# Fitting a minibinder to the FMN reductase NtaB

The surface this binder covers is a patchwork of strands, helices and loops, with a mix of hydrophobic, polar and charged side chains. It belongs to NtaB, an FMN reductase (NADH) from Alphaproteobacteria.

Target sequence: MHATITTEPDLIDARKLRDVFGSFATGVTVVTSIGENGAPVGLVVNSFSSVSLDPPQILWSIGLSSPSHKAFCTHPGFAVNVMGADHKDETMRFCTPSEDKFKDVDWWAGNHGVPVLSNAVATLECETEKRIVSGDHEIFIGRVLRVDSRDAAPLIFHRGQFAQLGQSL

Starting minibinder, 72 residues in four helices: MSERERQRRRLLRLFARWFEAYVEAGKRGEESAAFEAIPRDPDYQEAKEFFNFNSIDELAMYFAYLRAKRRQ

A model of the two together, with the target as the first chain:
Amino acid sequence: MHATITTEPDLIDARKLRDVFGSFATGVTVVTSIGENGAPVGLVVNSFSSVSLDPPQILWSIGLSSPSHKAFCTHPGFAVNVMGADHKDETMRFCTPSEDKFKDVDWWAGNHGVPVLSNAVATLECETEKRIVSGDHEIFIGRVLRVDSRDAAPLIFHRGQFAQLGQSL
Amino acid sequence: MSERERQRRRLLRLFARWFEAYVEAGKRGEESAAFEAIPRDPDYQEAKEFFNFNSIDELAMYFAYLRAKRRQ
Repeated sequence: MHATITTEPDLIDARKLRDVFGSFATGVTVVTSIGENGAPVGLVVNSFSSVSLDPPQILWSIGLSSPSHKAFCTHPGFAVNVMGADHKDETMRFCTPSEDKFKDVDWWAGNHGVPVLSNAVATLECETEKRIVSGDHEIFIGRVLRVDSRDAAPLIFHRGQFAQLGQSL
Repeated sequence: MSERERQRRRLLRLFARWFEAYVEAGKRGEESAAFEAIPRDPDYQEAKEFFNFNSIDELAMYFAYLRAKRRQ
């Protein structure tokens, strides 16, 4: 039996794979930490997922070629900031090519001095517990130290576009 | 003008070219194809480090936002 040309991962068209990944709607997070120079770092991530309630664990992943990658490997703590639809411009500042991602962002220093975004819908302050290199990314498993949340609608990303939650079913 | 300011201006022009290619590809429903070309640009890694953007996915989110704002 002959497999199709799309059965091997290194033969799958990256454009098509990106389109397929985009069909899975996600929330949007900003993952924050402290760089080697003591300055805050942060990046927009949609790979966040819960892992365990006991012990409380989450995961997220970052590309190995990311300029921020070394900061997350070096600093023991990070925070996951779930972004809301009511502050989408703040999320976009972290995506925007700029020299200071934290300019005009309201944040406070949490555990390990890690920035926690004041306008987030939910925050999880974490310590890195495990790291797993897989393909072109590294998966970070975090032990959750502290959580907080507010009642607000999340920002959604789906098929390359930002969206809002529709009416509940 | 400082070397850093010259670098910044050059890299912002690079982003503008990437964005216009994305917009043009979008007229044909081919937005994803624009993002195949960007990581192959010889200045891609320099731009990532200068503007501290972390992946093509972040750039895709930024361009989606810019296009949505333009359409309002």

All structures and binding effects here are computed, not measured. Each mutant is made from the current lead, initially the starting design, and compared with it.

## Y65E

Problem: What happens when glutamate replaces Tyr65 in the binder's fourth helix?

Solution: Y65E makes predicted binding much stronger and becomes the current lead. Tyrosine rested against target Met92. Glutamate keeps that contact and adds a salt bridge to target Lys88, the likely source of the gain. Nearby, binder Met61 and Tyr62 pick up contacts with target Val28 and Met92, respectively.

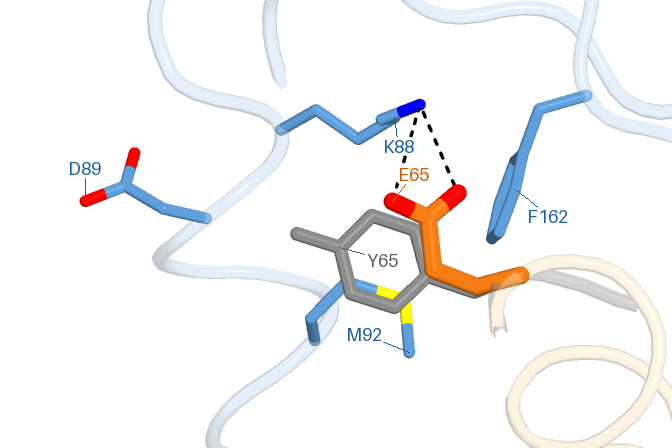
Y65E, with the old side chain in gray, the new one in orange, and target Lys88, Asp89, Met92 and Phe162 in blue. Throughout, dashed lines are the polar contacts of just the one model drawn; only those that persist from model to model count as bonds in the text.

## R4M

Problem: How does methionine compare with Arg4 in the binder's first helix?

Solution: With R4M, predicted binding is much weaker. Arginine formed a salt bridge with target Glu99, whereas methionine finds no lasting partner. A long, flexible side chain apparently needs the positive charge to be useful here, so Arg4 stays.

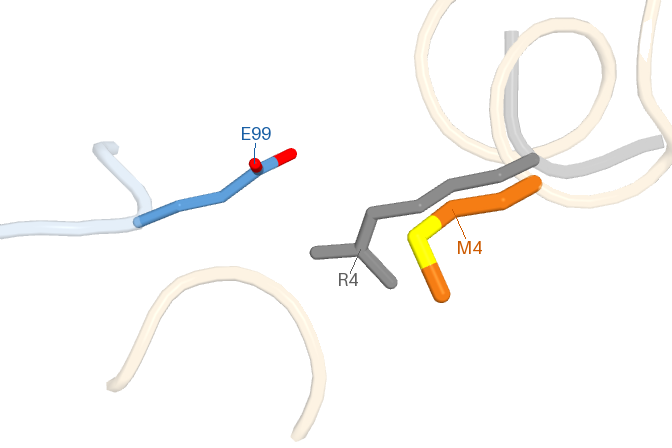
R4M beside target Glu99.

## E36W

Problem: What does tryptophan do in place of Glu36 in the binder's second helix?

Solution: E36W leaves predicted binding essentially unchanged. Glutamate lay against target Arg15 and formed a salt bridge with it, while tryptophan contacts both Arg15 and Arg18. Aromatic rings pair well with arginine, which may offset the lost bridge. The current lead keeps Glu36.

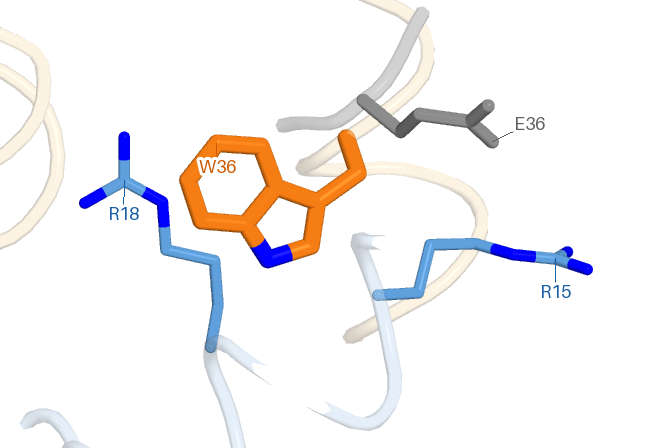
E36W with target Arg15 and Arg18.

## N52S

Problem: What follows from shortening the binder's loop residue Asn52 to serine?

Solution: Predicted binding is about the same with N52S, which is not carried forward. Asparagine only grazed target Ser98, Glu99 and Lys101, and serine similarly skims Pro67 and Lys101. Two hydrogen bonds disappear elsewhere at no evident cost.

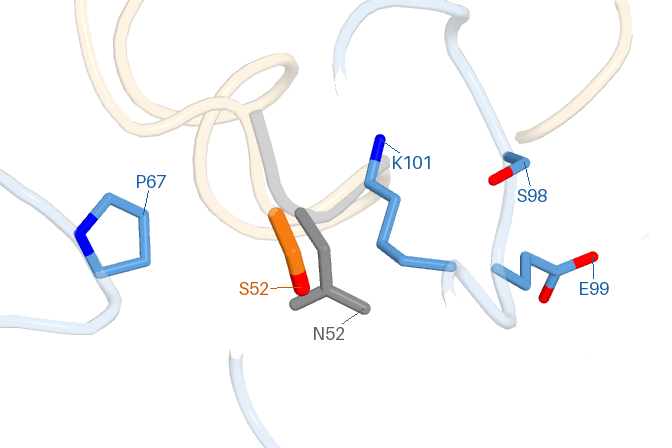
N52S with target Pro67, Ser98, Glu99 and Lys101.

## E65K

Problem: What if the charge at binder position 65 is reversed?

Solution: E65K sharply reduces predicted binding, so Glu65 stays. Lysine still touches target Met92 and forms a hydrogen bond with Thr96, but the bridge to Lys88 is gone. Glutamate outranks both tyrosine and lysine here, suggesting that the negative charge is what counts.

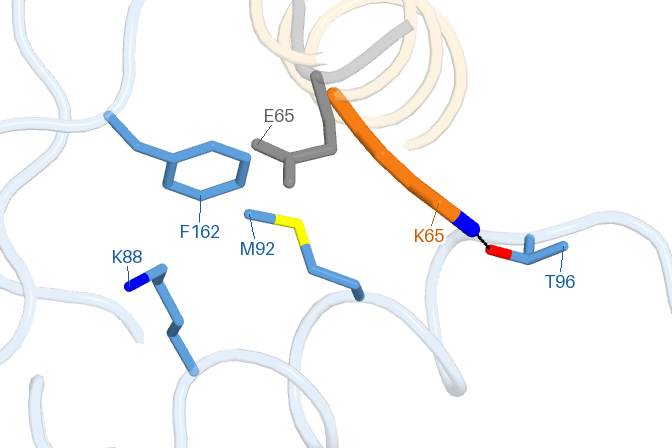
E65K with target Lys88, Met92, Thr96 and Phe162.

## S32Y

Problem: How does tyrosine fare in place of Ser32 in the binder's second helix?

Solution: Predicted binding is weaker with S32Y. Serine sat against target Arg15 and hydrogen-bonded to Asp19. Tyrosine reaches Arg15 and Arg18 but gives up that bond, and the broader contact seems not to repay the loss. Ser32 is retained.

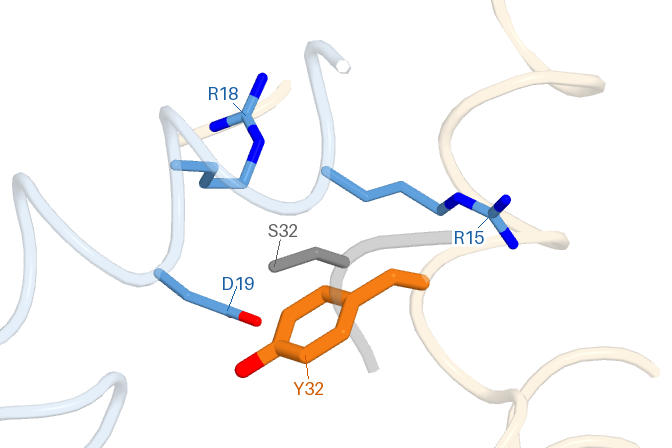
S32Y with target Arg15, Arg18 and Asp19.

## E49Y

Problem: What is the effect of swapping Glu49, in the binder's third helix, for tyrosine?

Solution: E49Y reduces predicted binding and is set aside. The ring settles against target Pro67, which glutamate only brushed, so the local contact does not explain the result. The cost may lie elsewhere: binder Ala33 loses touch with target Arg15, and hydrogen bonds to the backbones of target Ser65 and Ser98 vanish.

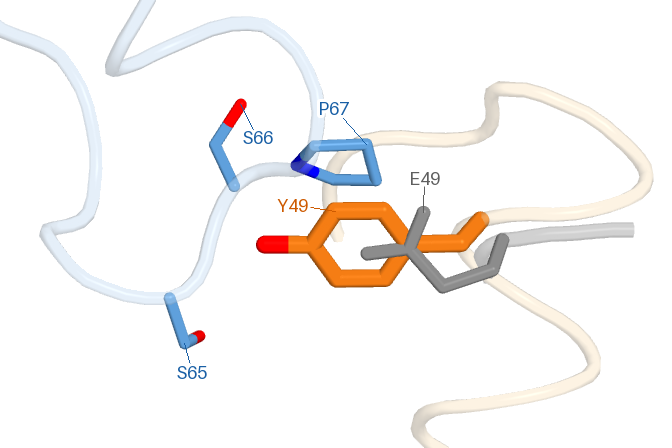
E49Y with target Ser65, Ser66 and Pro67.

## A64G

Problem: What happens when Ala64 in the binder's fourth helix becomes glycine?

Solution: A64G gives weaker predicted binding, and alanine stays. Its methyl group made only glancing contact with target Gly160 and Gln161, and glycine makes none that persists. Glycine tends to loosen helices, which could explain why several contacts elsewhere also slip.

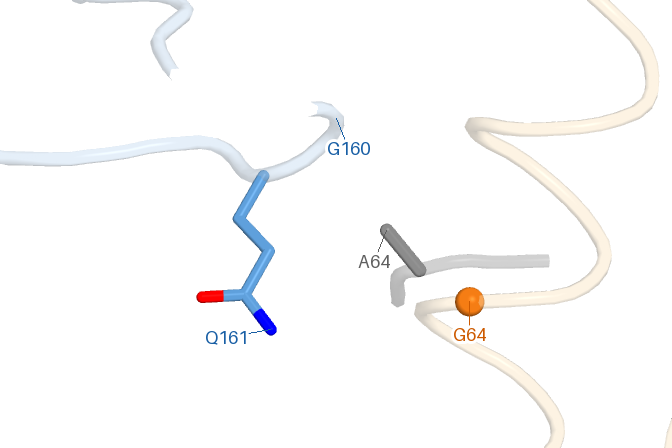
A64G near target Gly160 and Gln161.

## M61R

Problem: How does arginine compare with Met61 in the binder's fourth helix?

Solution: Predicted binding is greatly reduced by M61R. Methionine nestled among target Val28, Val44, Cys95, Phe157 and Phe162, while arginine just skims Phe157. The binder shifts, and its Ser32 and Ala33 lose their target contacts. This hydrophobic pocket probably cannot accommodate a buried charge, and Met61 is kept.

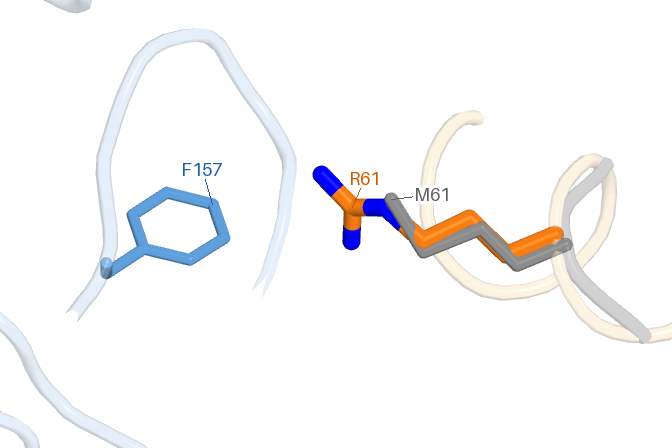
M61R near target Phe157, with the old binder laid onto the new pose.

## F50Y

Problem: What does adding a hydroxyl to Phe50 in the binder's third helix do?

Solution: F50Y weakens predicted binding and is dropped. Phenylalanine lay against target Glu99, and tyrosine hydrogen-bonds to it instead. Water competes for such bonds, so this one may be worth less than the packing it replaces.

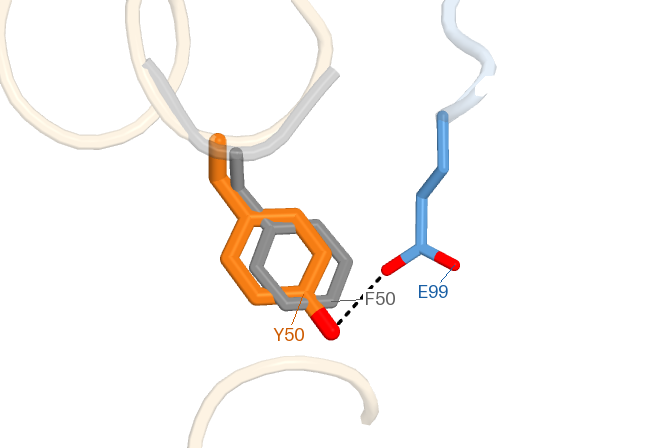
F50Y beside target Glu99.

## F51Y

Problem: What does tyrosine do at the neighboring binder residue, Phe51?

Solution: Predicted binding is reduced with F51Y, so Phe51 remains. Both rings contact target Pro97 and Ser98. Tyrosine also reaches Glu99, but the backbone hydrogen bond to target Lys101 passes to binder Asn52. Binder Ala33, Glu58 and Met61 each lose a contact, hinting that the hydroxyl disturbs the wider fit.

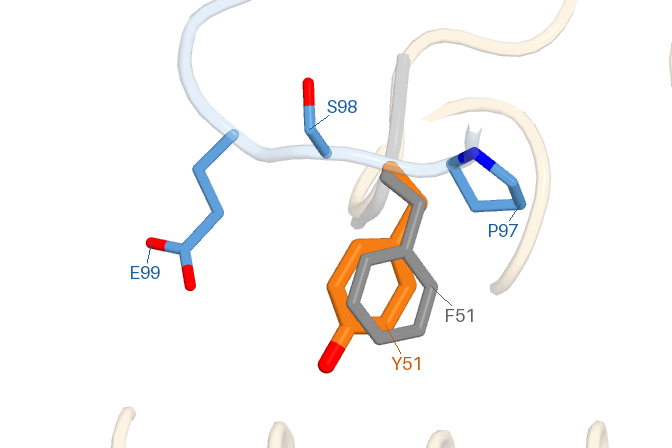
F51Y with target Pro97, Ser98 and Glu99.

## D57L

Problem: What if leucine replaces Asp57 in the binder's fourth helix?

Solution: D57L improves predicted binding and joins Y65E in the current lead. Aspartate formed a salt bridge with target Arg18. Leucine instead lies against Val44, Val45, Asn46 and Phe157, plausibly extending the hydrophobic contact around binder Met61. Binder Glu36 takes over the bridge to target Arg18, which may soften the trade.

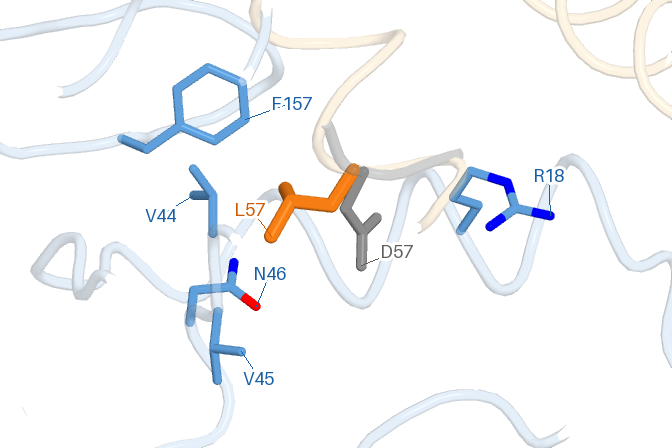
D57L with target Arg18, Val44, Val45, Asn46 and Phe157.

## E58L

Problem: How does leucine fare one position along, at binder Glu58?

Solution: E58L makes predicted binding far weaker and is not kept. Both side chains touch target Val44 and Cys95, but only glutamate hydrogen-bonds to the Val44 backbone. Leucine probably covers that polar backbone group while leaving it without a partner.

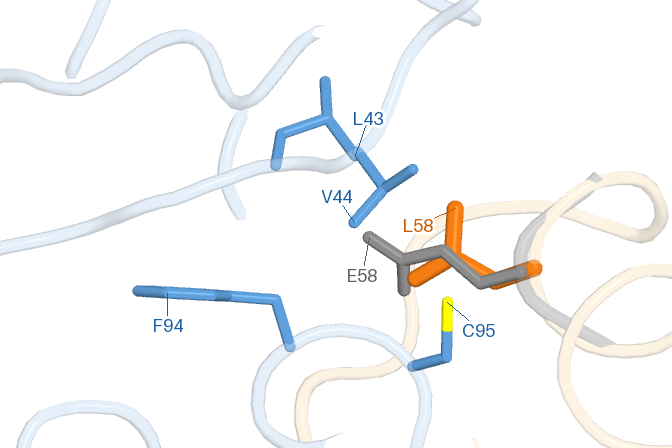
E58L with target Leu43, Val44, Phe94 and Cys95.

## P39E

Problem: What comes of changing Pro39, in the binder's second helix, to glutamate?

Solution: Predicted binding is stronger with P39E, which enters the current lead. Proline had no stable contact with the target, whereas glutamate forms a salt bridge with its Arg18. Binder Glu36 switches to target Arg15, so both arginines now have an acidic partner. Removing a proline may also steady the helix.

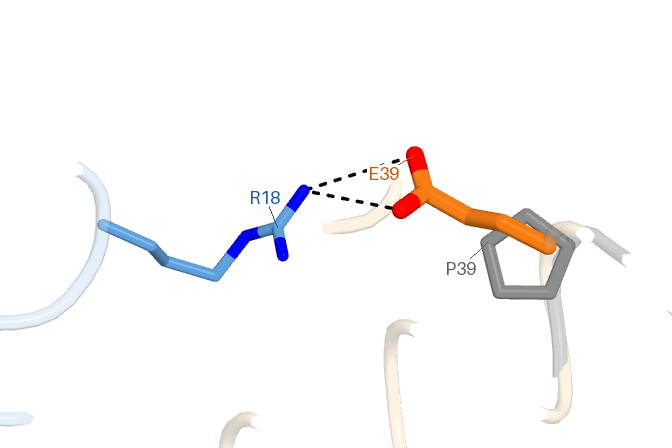
P39E beside target Arg18.

## F53I

Problem: How does isoleucine compare with the binder's loop residue Phe53?

Solution: F53I leaves predicted binding roughly unchanged, and Phe53 stays. Phenylalanine touched target Cys95 and Pro97, while the smaller isoleucine reaches only Pro97. New hydrogen bonds from other binder residues to the backbones of target Ser65 and Ser98 may balance the loss.

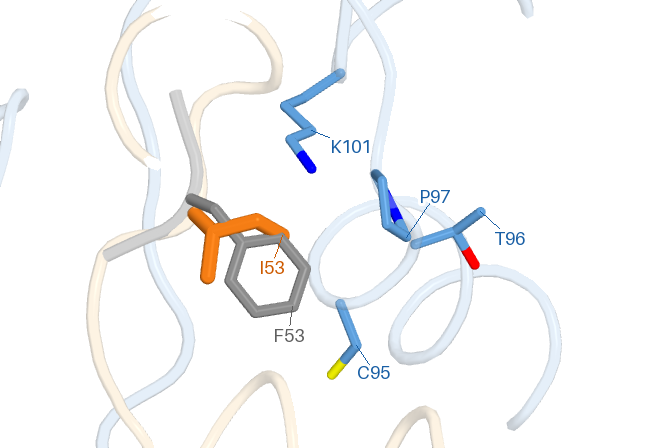
F53I with target Cys95, Thr96, Pro97 and Lys101.

## E58L in the P39E background

Problem: What does leucine do at binder position 58 now that the current lead carries Glu39?

Solution: Predicted binding is again much weaker with E58L. Glutamate still supplied the hydrogen bond to the backbone of target Val44, which leucine cannot make. This mutant cannot be placed reliably on the target, so its contacts are unknown. Glu58 is retained.

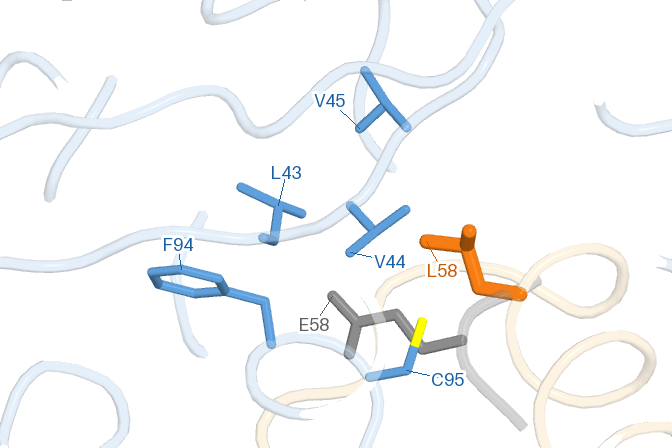
E58L with target Leu43, Val44, Val45, Phe94 and Cys95.

## R67P

Problem: What happens when proline replaces Arg67 in the binder's fourth helix?

Solution: R67P greatly reduces predicted binding and is left behind. Arginine made only light contact with target Gln161, and proline holds on to nothing, yet the whole binder sits differently. Proline lacks the backbone NH that a helix relies on, so a distorted fourth helix is a likely cause.

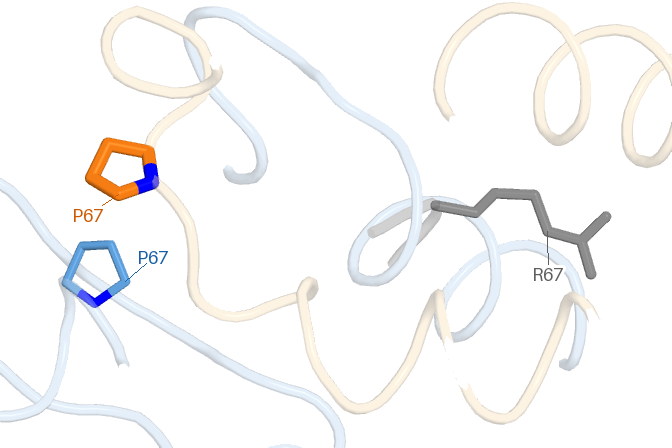
Binder mutation R67P and target Pro67, with the old binder laid onto the new pose.

## Y65E+D57L+P39E

The best design of the series carries Y65E+D57L+P39E. Its predicted binding is much stronger than that of the starting design, and its interface is modelled with confidence.

Final sequence: MSERERQRRRLLRLFARWFEAYVEAGKRGEESAAFEAIERDPDYQEAKEFFNFNSILELAMYFAELRAKRRQ

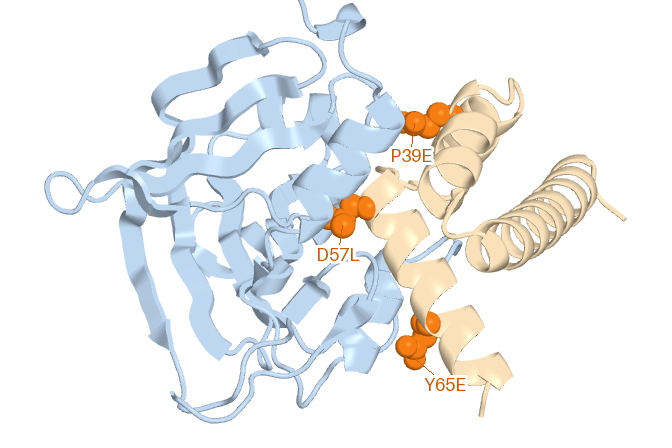
The final complex, with the target in pale blue, the binder in pale orange, and side chains that differ from the start as orange spheres.

## What NtaB wants from a binder

The predictions favor an intact fourth helix that presents hydrophobic side chains, Leu57 and Met61, to the patch around target Val44 and Phe157. Between them, binder position 58 does better as glutamate, which can hydrogen-bond to the target backbone.

Around this core, they favor complementary charges: binder Glu65 for target Lys88, binder Arg4 for target Glu99, and binder Glu39 for target Arg18. They also prefer a small, polar serine at binder position 32 and phenylalanines at 50 and 51. Binder positions 36, 52 and 53 each tolerate the one substitution tried.

The changes to avoid most, by these predictions, are arginine at binder position 61, leucine at 58, proline at 67, and loss of the salt bridges at 4 and 65. Glycine at 64 and tyrosine at 32, 49, 50 or 51 carry smaller but clear penalties.